Design review of a nanobody against a Thalassospira stress-response A/B barrel protein

The nanobody covered the end of a helix, the loop after it and the adjoining strand surface on its target, a stress-response A/B barrel domain-containing protein from Thalassospira. This patch combined exposed backbone and hydrophobic side chains with charged residues around the edge. All structures and binding effects described here were model predictions, and experiments might show something different.

Target sequence: MIRHIVLVQVPYHADLAERDNVFALLKEIALKTPGMVAFSGGRNLEKDGLHQGFTHAFTIDFIDIAAKNDYLSSLDQNNTGNRLVKLAEGGLGGILVMNMEVDPAGPAESAEPTGAERPRKLQASWG

Starting nanobody sequence: QVQLQESGGGLVQAGGSLRLSCAASGNSDALRKLGWYRQAPGKEREFVAAITIDGSAAYADSVKGRFTISRDNAKNTVYLQMNSLKPEDTAVYYCASGLYRYWGQGTQVTVSS

Predicted structure:
Amino acid sequence: MIRHIVLVQVPYHADLAERDNVFALLKEIALKTPGMVAFSGGRNLEKDGLHQGFTHAFTIDFIDIAAKNDYLSSLDQNNTGNRLVKLAEGGLGGILVMNMEVDPAGPAESAEPTGAERPRKLQASWG
Amino acid sequence: QVQLQESGGGLVQAGGSLRLSCAASGNSDALRKLGWYRQAPGKEREFVAAITIDGSAAYADSVKGRFTISRDNAKNTVYLQMNSLKPEDTAVYYCASGLYRYWGQGTQVTVSS
């Protein structure tokens, strides 16, 4: 399984509506991509200077590299990748991408059922 | 390695409602995202809705506001509540895991005008 990791430097003067729209579209396209199985993202809460200017991150789990490539192709077809580059500080210079192989054993054995027994007090937020 | 069983299809008049269910079992990674696709006669299969284990959902534009996807993680069951049905919603509806390579048998939904 492939974990696609993206860190983004969003400048403080960025259009917040565009920021939120771009991240929402990235998630929506991921959810519609065959072979995509998970999405997580939010703002960087690091305050101790180890953030390297990255303000936001998201991860997407794909069953294989082909699924990840399908996702990237969909971003190009929808012009969402270009909107992310325009949003980022210094364009491509404000984006860091990592793709890593992860163990296919899911996190389900360590998680409580969603919405049934544990409150979801903190959700990922872009703002 | 994934088993998907759809139910709840049928004949309904335009403006009516149906609730589809899909019981899923097998590989836990493939079950992290469950969804619905549909195929009308003479058309390609199209995306309808998907939901992840954490409850994040997406919909095709043609069904937004009318269809709601939900899941019960304890049962690995996904539901599609279809309201305000239209004749163009007529199709075989397939449950799918996060890989479109795993499909159920399909359940027929027919919406009469």

Numbering is sequential along each chain and follows no antibody scheme. In the starting model, CDR1 reached the target backbone from Leu31 to Met36, CDR2 lay against the helix at target Lys27, Leu31 and Lys32, and CDR3 met target Pro34, Gly35 and Ile63. In the binder framework, Phe47 rested on target Lys32 and Lys64 paired with target Glu28. Every mutation was made in the binder, on the best design so far, called the working design.

1. Asp54 to Thr and Tyr59 to Trp were combined in CDR2. Asp54 had grazed target Phe39, and the Tyr59 backbone had hydrogen-bonded to target Lys32. Predicted binding showed a large regression from the working design. The variant could not be placed reliably on the target, so neither mutation could be singled out.

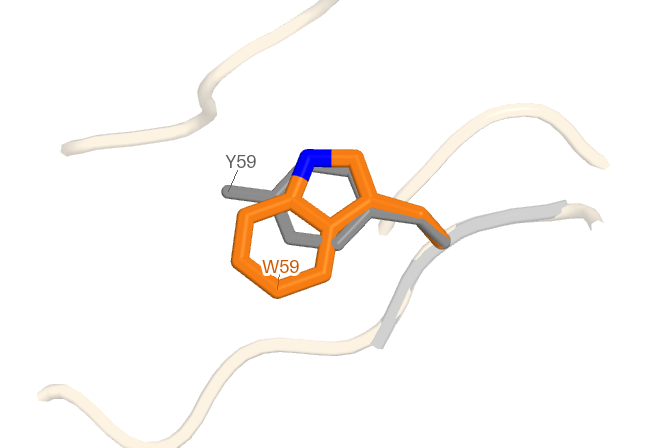
Tyr59 to Trp overlaid on the earlier pose, with the old side chain gray and the new one orange; target residues, blue in close-ups, were too distant to draw. The close-ups each come from a single predicted structure, whose polar contacts are dashed; the text counts only contacts that most of the models share.

2. Asp54 to Val was paired with Tyr100 to Trp in CDR3. Asp54 had lain at the edge of target Phe39, and Tyr100 against target Pro34. Affinity was estimated to be far lower than that of the working design. No dependable pose emerged. Losing the aspartate, as in the first variant, may have mattered, but both variants also added a bulky tryptophan.

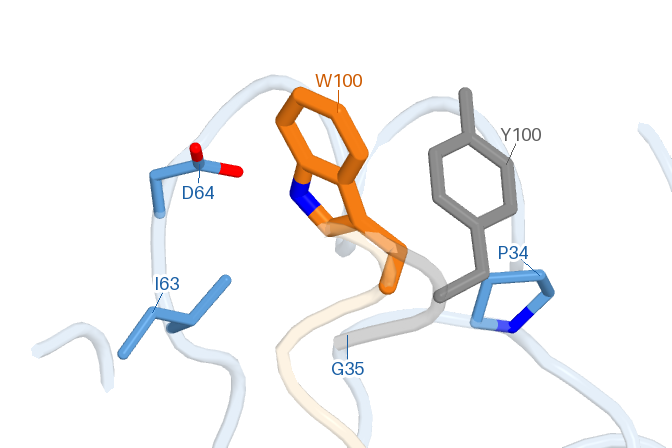
Tyr100 to Trp overlaid on the earlier pose, with target Pro34, Gly35, Ile63 and Asp64.

3. Lys33 to Tyr in CDR1 came with Gly98 to Leu in CDR3. Lys33 had hydrogen-bonded to the backbone of target Leu31, Thr33 and Met36 while lying against Met36, and Gly98 had shared a backbone hydrogen bond with target Gly35. Modelled affinity appeared far lower than the working design's, and the binding mode was unresolved. A lysine's ammonium group can serve several carbonyls at a helix end, which tyrosine probably could not, though the leucine may also have crowded the loop.

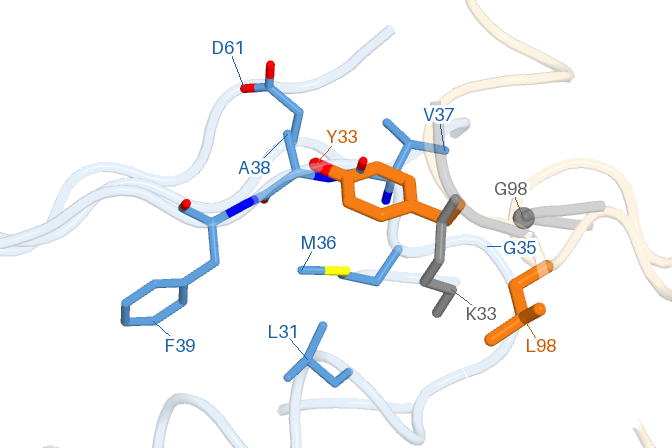
Lys33 to Tyr and Gly98 to Leu overlaid on the earlier pose, near target Leu31, Gly35, Met36 and Val37.

4. Lys33 to Arg altered the same backbone-binding residue, while Leu99 to Val shortened a CDR3 side chain that had touched target Ile63. The prediction was a steep step down from the working design, with no trustworthy pose. Positive charge alone may have been insufficient at position 33, since arginine's flat, broad head bonds differently, but the shorter valine could also have been responsible.

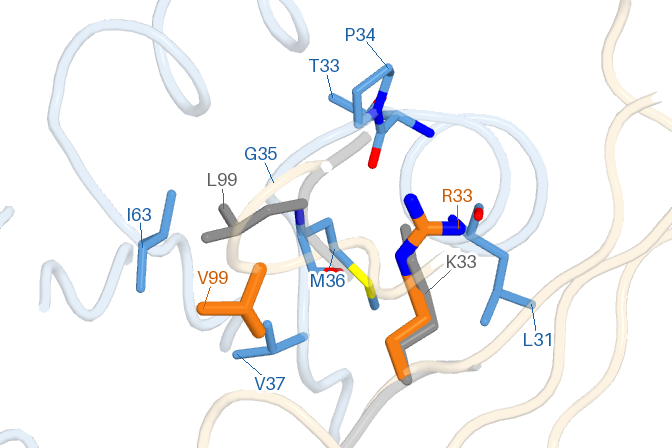
Lys33 to Arg and Leu99 to Val overlaid on the earlier pose, near target Leu31, Thr33, Met36 and Ile63.

5. Ala50 to Met enlarged a CDR2 residue that had only brushed target Leu31. Estimated affinity fell far below that of the working design. No reliable complex was obtained; the space beside the target helix was probably too tight for methionine.

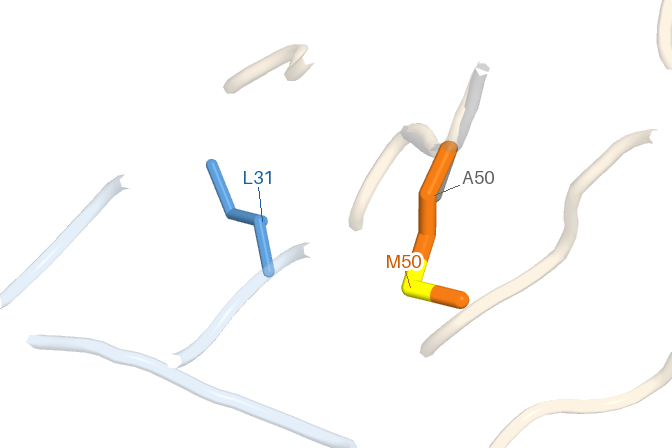
Ala50 to Met overlaid on the earlier pose, with target Leu31.

6. Ser56 to Asp in CDR2 accompanied Tyr100 to Arg in CDR3. Ser56 had hydrogen-bonded to target Lys27 and touched Leu31, while Tyr100 had rested on target Pro34. Compared with the working design, predicted affinity was higher. Asp56 lay against both helix residues and formed a salt bridge with target Lys27, and Arg100 kept the proline contact. The new charge pair was a plausible cause, although neither mutation was tested alone. Both were carried forward.

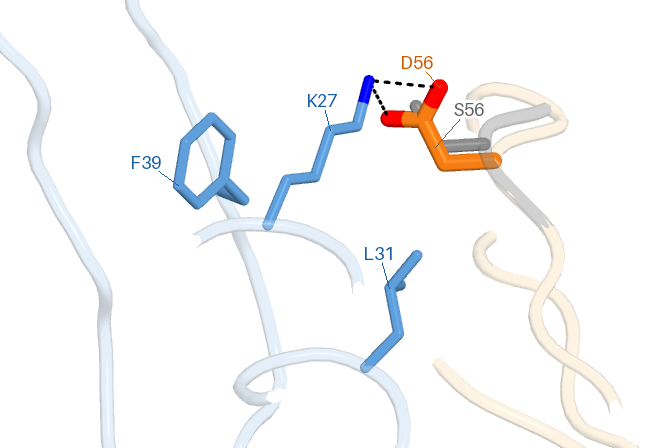
Ser56 to Asp, with target Lys27, Leu31 and Phe39.

7. Thr52 to Lys changed a CDR2 residue in marginal contact with target Leu31. Computed binding regressed sharply from the working design, and the pose was uncertain. A long, charged side chain may have been hard to accommodate against this largely hydrophobic patch.

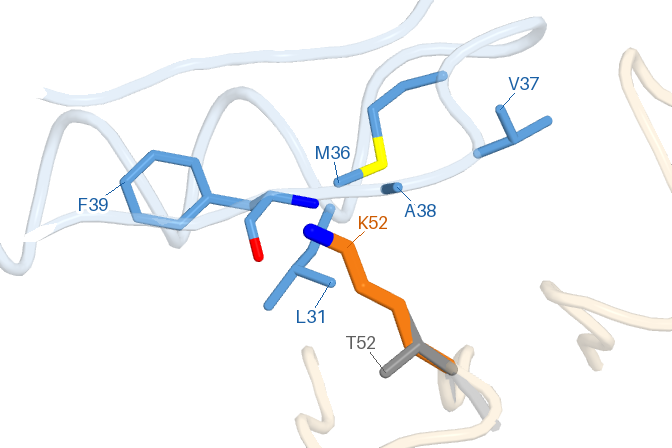
Thr52 to Lys overlaid on the earlier pose, near target Leu31, Met36 and Phe39.

8. Asp56 to Lys reversed the charge of the residue that had paired with target Lys27 and touched Leu31. The affinity estimate was far lower than for the working design. There was no credible pose to inspect, but replacing attraction with repulsion between lysines was a likely explanation.

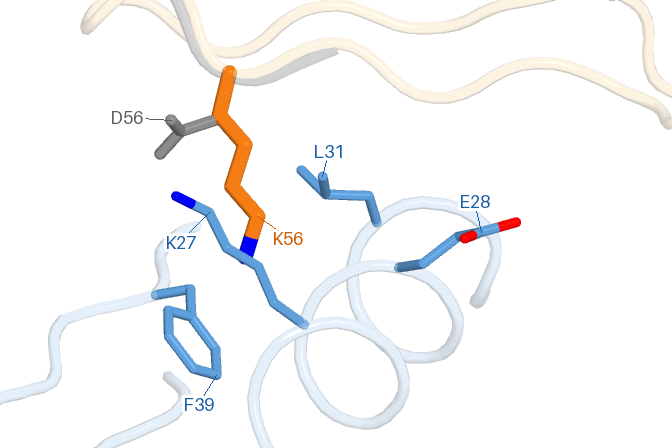
Asp56 to Lys overlaid on the earlier pose, with target Lys27, Glu28, Leu31 and Phe39.

9. Asp56 to Gly removed the side chain that had met target Lys27 and Leu31. Against the working design, modelled affinity seemed much weaker, and no placement was convincing. Glycine brought no repulsion, which suggested that the aspartate's contacts mattered in themselves, though added loop flexibility may have contributed.

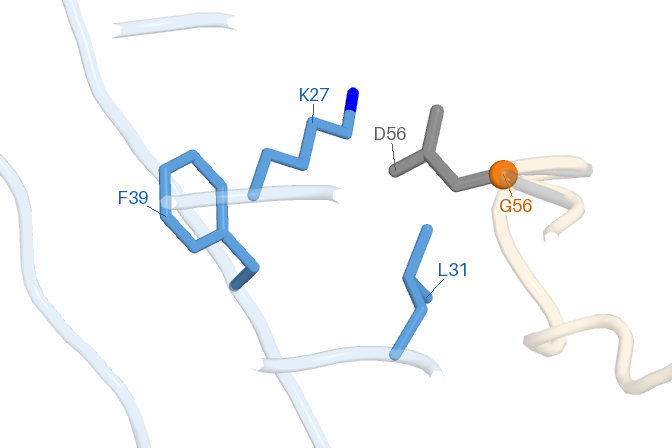
Asp56 to Gly overlaid on the earlier pose, with target Lys27, Leu31 and Phe39.

10. Lys33 to Ser, made alone, shortened the residue bonded to the backbone of target Leu31, Thr33 and Met36. The result was a large predicted regression from the working design, without a settled pose. Serine presumably lacked both the reach and the charge to engage those carbonyls, and here no second mutation could share the blame.

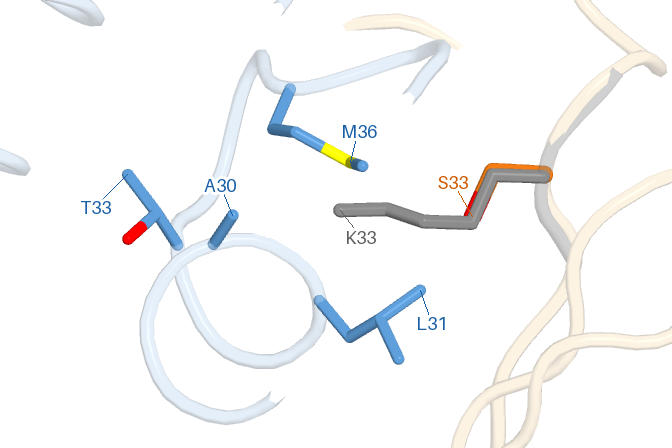
Lys33 to Ser overlaid on the earlier pose, with target Ala30, Leu31, Thr33 and Met36.

11. Asp56 to Leu and Gly98 to Ile replaced the salt-bridge partner of target Lys27 and the backbone partner of target Gly35. Affinity was estimated to be lower than the working design's. Leu56 settled against target Leu31 and Phe39, and Ile98 against target Gly35 and Ile63, but the pose moved. Binder Lys33 lost its packing against target Met36, and binder Phe47 and Ala58 lost theirs against target Lys32. The added hydrophobic contact apparently did not repay the lost polar bonds and disturbed fit.

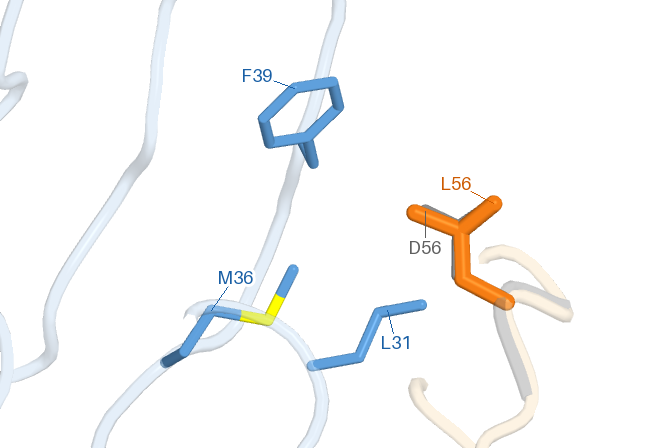
Asp56 to Leu, with the old binder overlaid on the new pose beside target Leu31, Met36 and Phe39.

12. Tyr59 to Phe removed a hydroxyl from the CDR2 residue whose backbone had bonded to target Lys32. Predicted affinity came out far higher than that of the working design. The backbone bond persisted, the pose shifted, and binder Arg100 gained contact with target Gly35 and Ala67. The local contacts did not explain the gain, which may have come from the binder seating differently. Phe59 joined the working design.

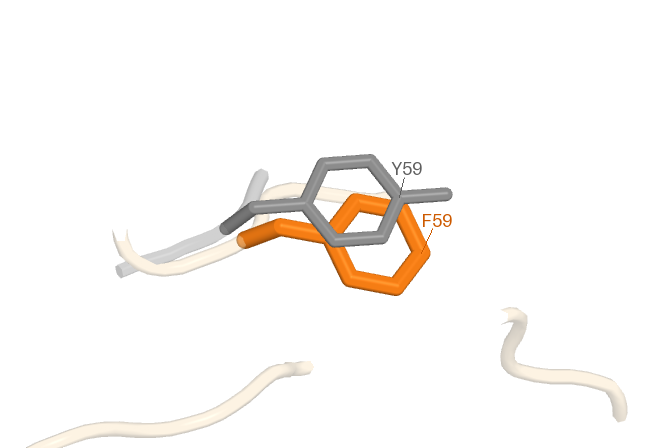
Tyr59 to Phe, with no target residue near enough to draw.

13. Asp29 to Asn and Lys33 to Asn were combined in CDR1. Asp29 had touched target Met1 and Pro104 and hydrogen-bonded to the Ala105 backbone, while Lys33 had held the backbone at the target's helix end. Modelled binding suffered a major setback relative to the working design, leaving no reliable pose. Given the serine result, losing Lys33 could have sufficed, and the effect of Asn29 remained unknown.

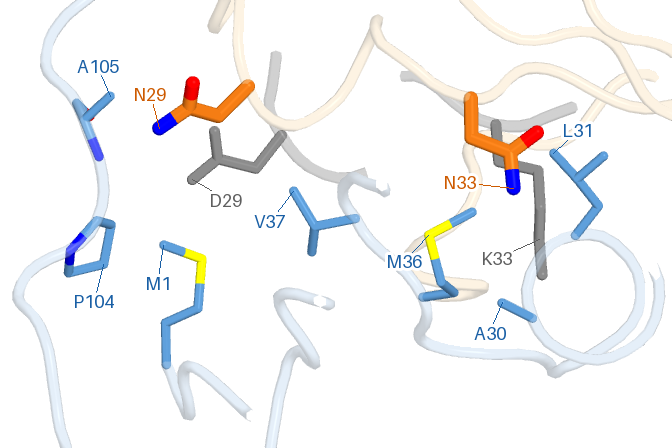
Asp29 to Asn and Lys33 to Asn, near target Met1, Leu31, Met36, Pro104 and Ala105.

14. Asp29 to Met changed only the residue facing target Met1, Pro104 and Ala105. Estimated affinity was below that of the working design. Methionine still touched target Met1 and Pro104 but made no hydrogen bond to Ala105. Binder Arg32 also lost contact with that alanine, and binder Arg100 left target Gly35 while gaining a salt bridge to target Asp64. A short, acidic side chain seemed to suit this edge better than a hydrophobic one.

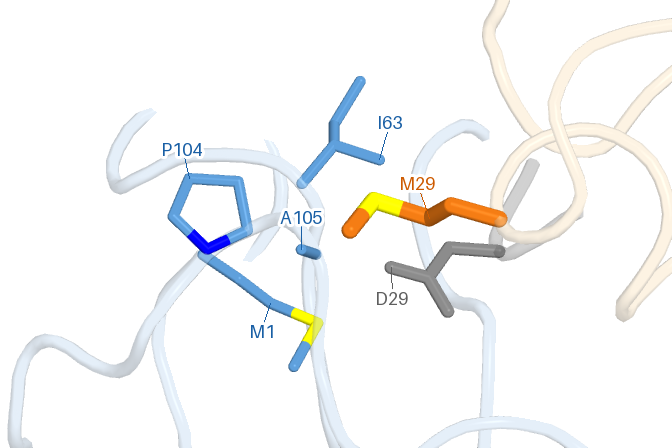
Asp29 to Met, with target Met1, Ile63, Pro104 and Ala105.

15. Asp56 to Lys was tried again, now with Phe59 present, replacing the aspartate that lay against target Lys27 and Leu31. Computed affinity appeared far lower than the working design's. The pose was again unresolved, consistent with repulsion from target Lys27 in either background.

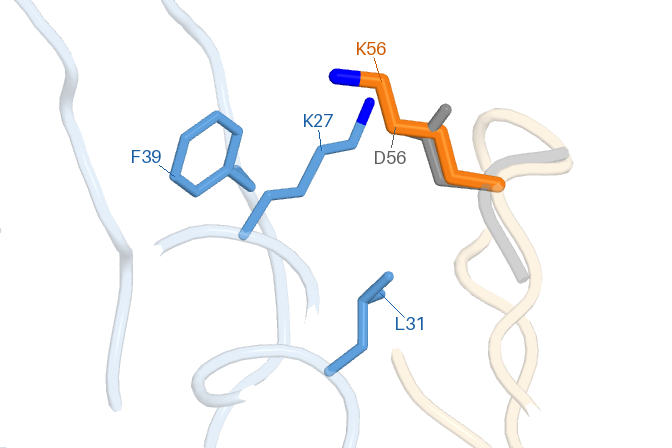
Asp56 to Lys overlaid on the earlier pose, with target Lys27, Leu31 and Phe39.

16. Asp29 to Lys reversed the charge beside target Met1, Pro104 and Ala105. Predicted binding regressed from the working design. Lys29 kept the contacts with target Met1 and Pro104 and bonded to the backbone of Asp103 and Pro104 in place of Ala105. However, binder Arg32 lost its salt bridge to target Asp61 and its contact with Ala105, and binder Arg100 left target Ala67. Another positive charge near Arg32 may have unsettled CDR1 enough to outweigh the new bonds.

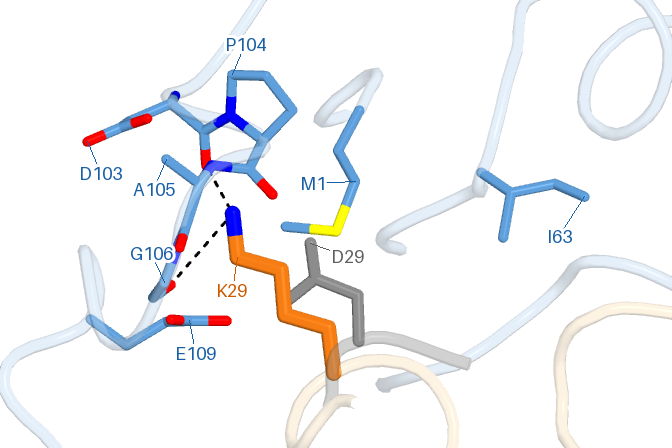
Asp29 to Lys, near target Met1, Asp103, Pro104 and Ala105.

17. Arg32 to Met replaced a CDR1 residue that had lain against target Val37 and Ala105 and paired with target Asp61. Affinity was estimated to be much lower than the working design's. Met32 retained the packing without the salt bridge. Binder Ser28 gained contact with target Pro107, while binder Asp29 and Arg100 lost target Met1 and Gly35, respectively. Arginine's charged head probably contributed something that packing alone could not.

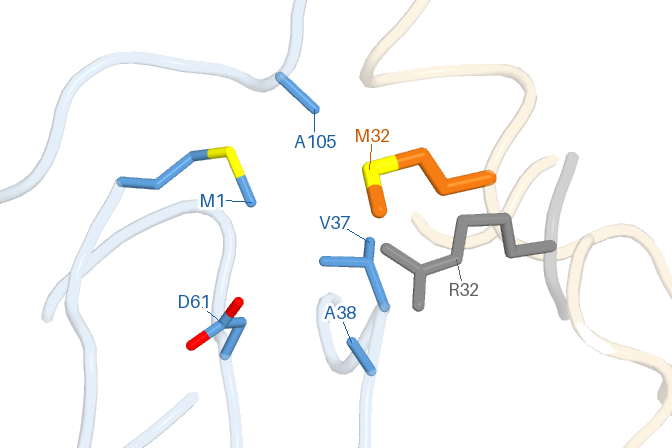
Arg32 to Met, near target Val37, Asp61 and Ala105.

18. Ala58 to Pro was combined with the reversion Phe59 to Tyr. Ala58 had sat against target Leu31 and Lys32, and the Phe59 backbone had bonded to that lysine. Beside the working design, modelled affinity looked far weaker, with no dependable pose. The reversion undid an earlier gain, and proline may also have distorted the neighbouring backbone, but its share could not be separated.

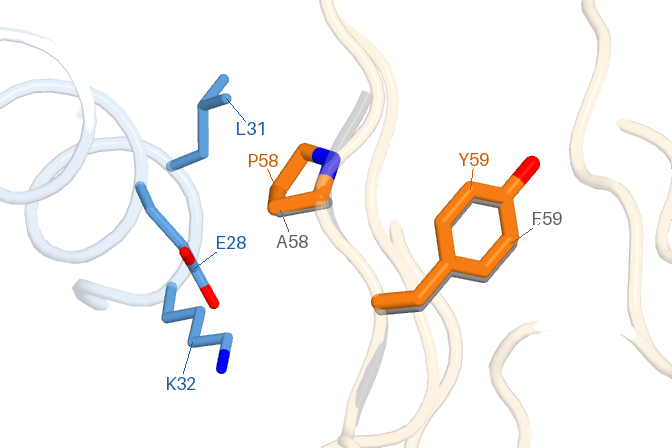
Ala58 to Pro and Phe59 to Tyr overlaid on the earlier pose, with target Glu28, Leu31 and Lys32.

19. Gly98 to Ala added a methyl group where CDR3 had made a backbone hydrogen bond with target Gly35. The prediction was an improvement on the working design. Ala98 rested against Gly35 in place of that bond, binder Thr52 gained contact with target Met36, and binder Arg100 paired with target Asp64 while leaving Gly35 and Ala67. Binder Arg32 lost its salt bridge to target Asp61, so that bridge alone seemed unlikely to explain the Met32 result. The methyl may have given a snugger fit, and Ala98 was kept.

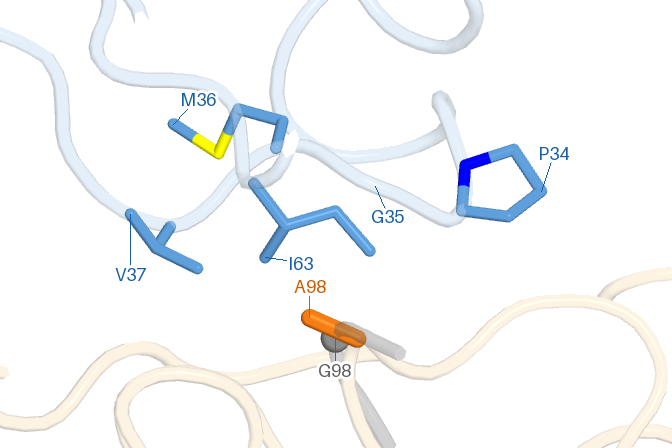
Gly98 to Ala, near target Pro34, Gly35, Met36 and Ile63.

The best design overall carried Ser56 to Asp, Tyr59 to Phe, Gly98 to Ala and Tyr100 to Arg. It was predicted to bind far better than the starting nanobody, and its interface was modelled with confidence.

Final nanobody sequence: QVQLQESGGGLVQAGGSLRLSCAASGNSDALRKLGWYRQAPGKEREFVAAITIDGDAAFADSVKGRFTISRDNAKNTVYLQMNSLKPEDTAVYYCASALRRYWGQGTQVTVSS

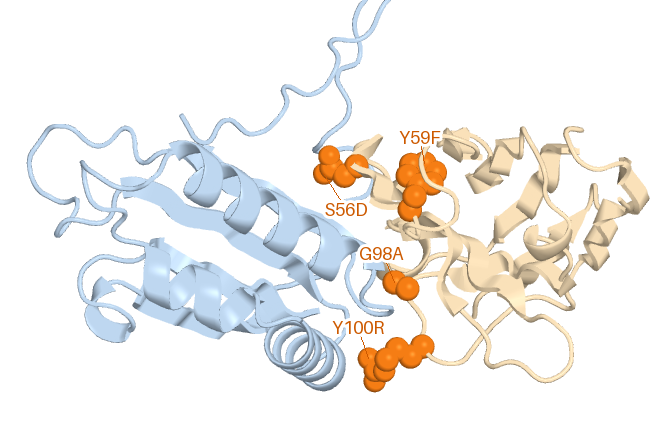
The whole final complex, with the target pale blue, the binder pale orange and the side chains that differ from the start as orange spheres.

The predictions favored a binder anchored on the target's helix end and the following loop. The clearest preferences were for lysine at binder position 33, bonding to the backbone of target Leu31, Thr33 and Met36, and aspartate at binder position 56, pairing with target Lys27. In CDR1 they also favored arginine over methionine at 32, beside target Val37, and aspartate over methionine or lysine at 29, beside target Met1 and Pro104. Phenylalanine was strongly preferred to tyrosine at binder position 59, for reasons the contacts left unclear. In CDR3, a small alanine at 98 suited target Gly35, and arginine at 100 reached target Pro34, Ala66 and Asp64, although its own contribution was never isolated.

The predictions disfavored replacing binder Lys33, placing a positive charge or glycine opposite target Lys27, and putting long side chains at binder positions 50 and 52, beside target Leu31. Changes at binder positions 54 and 99, proline at 58, tryptophan at 59 or 100, and leucine or isoleucine at 98 appeared only in losing pairs, so the case against each was weaker. Overall, the modelled surface rewarded matched charges and small adjustments of shape more than added bulk.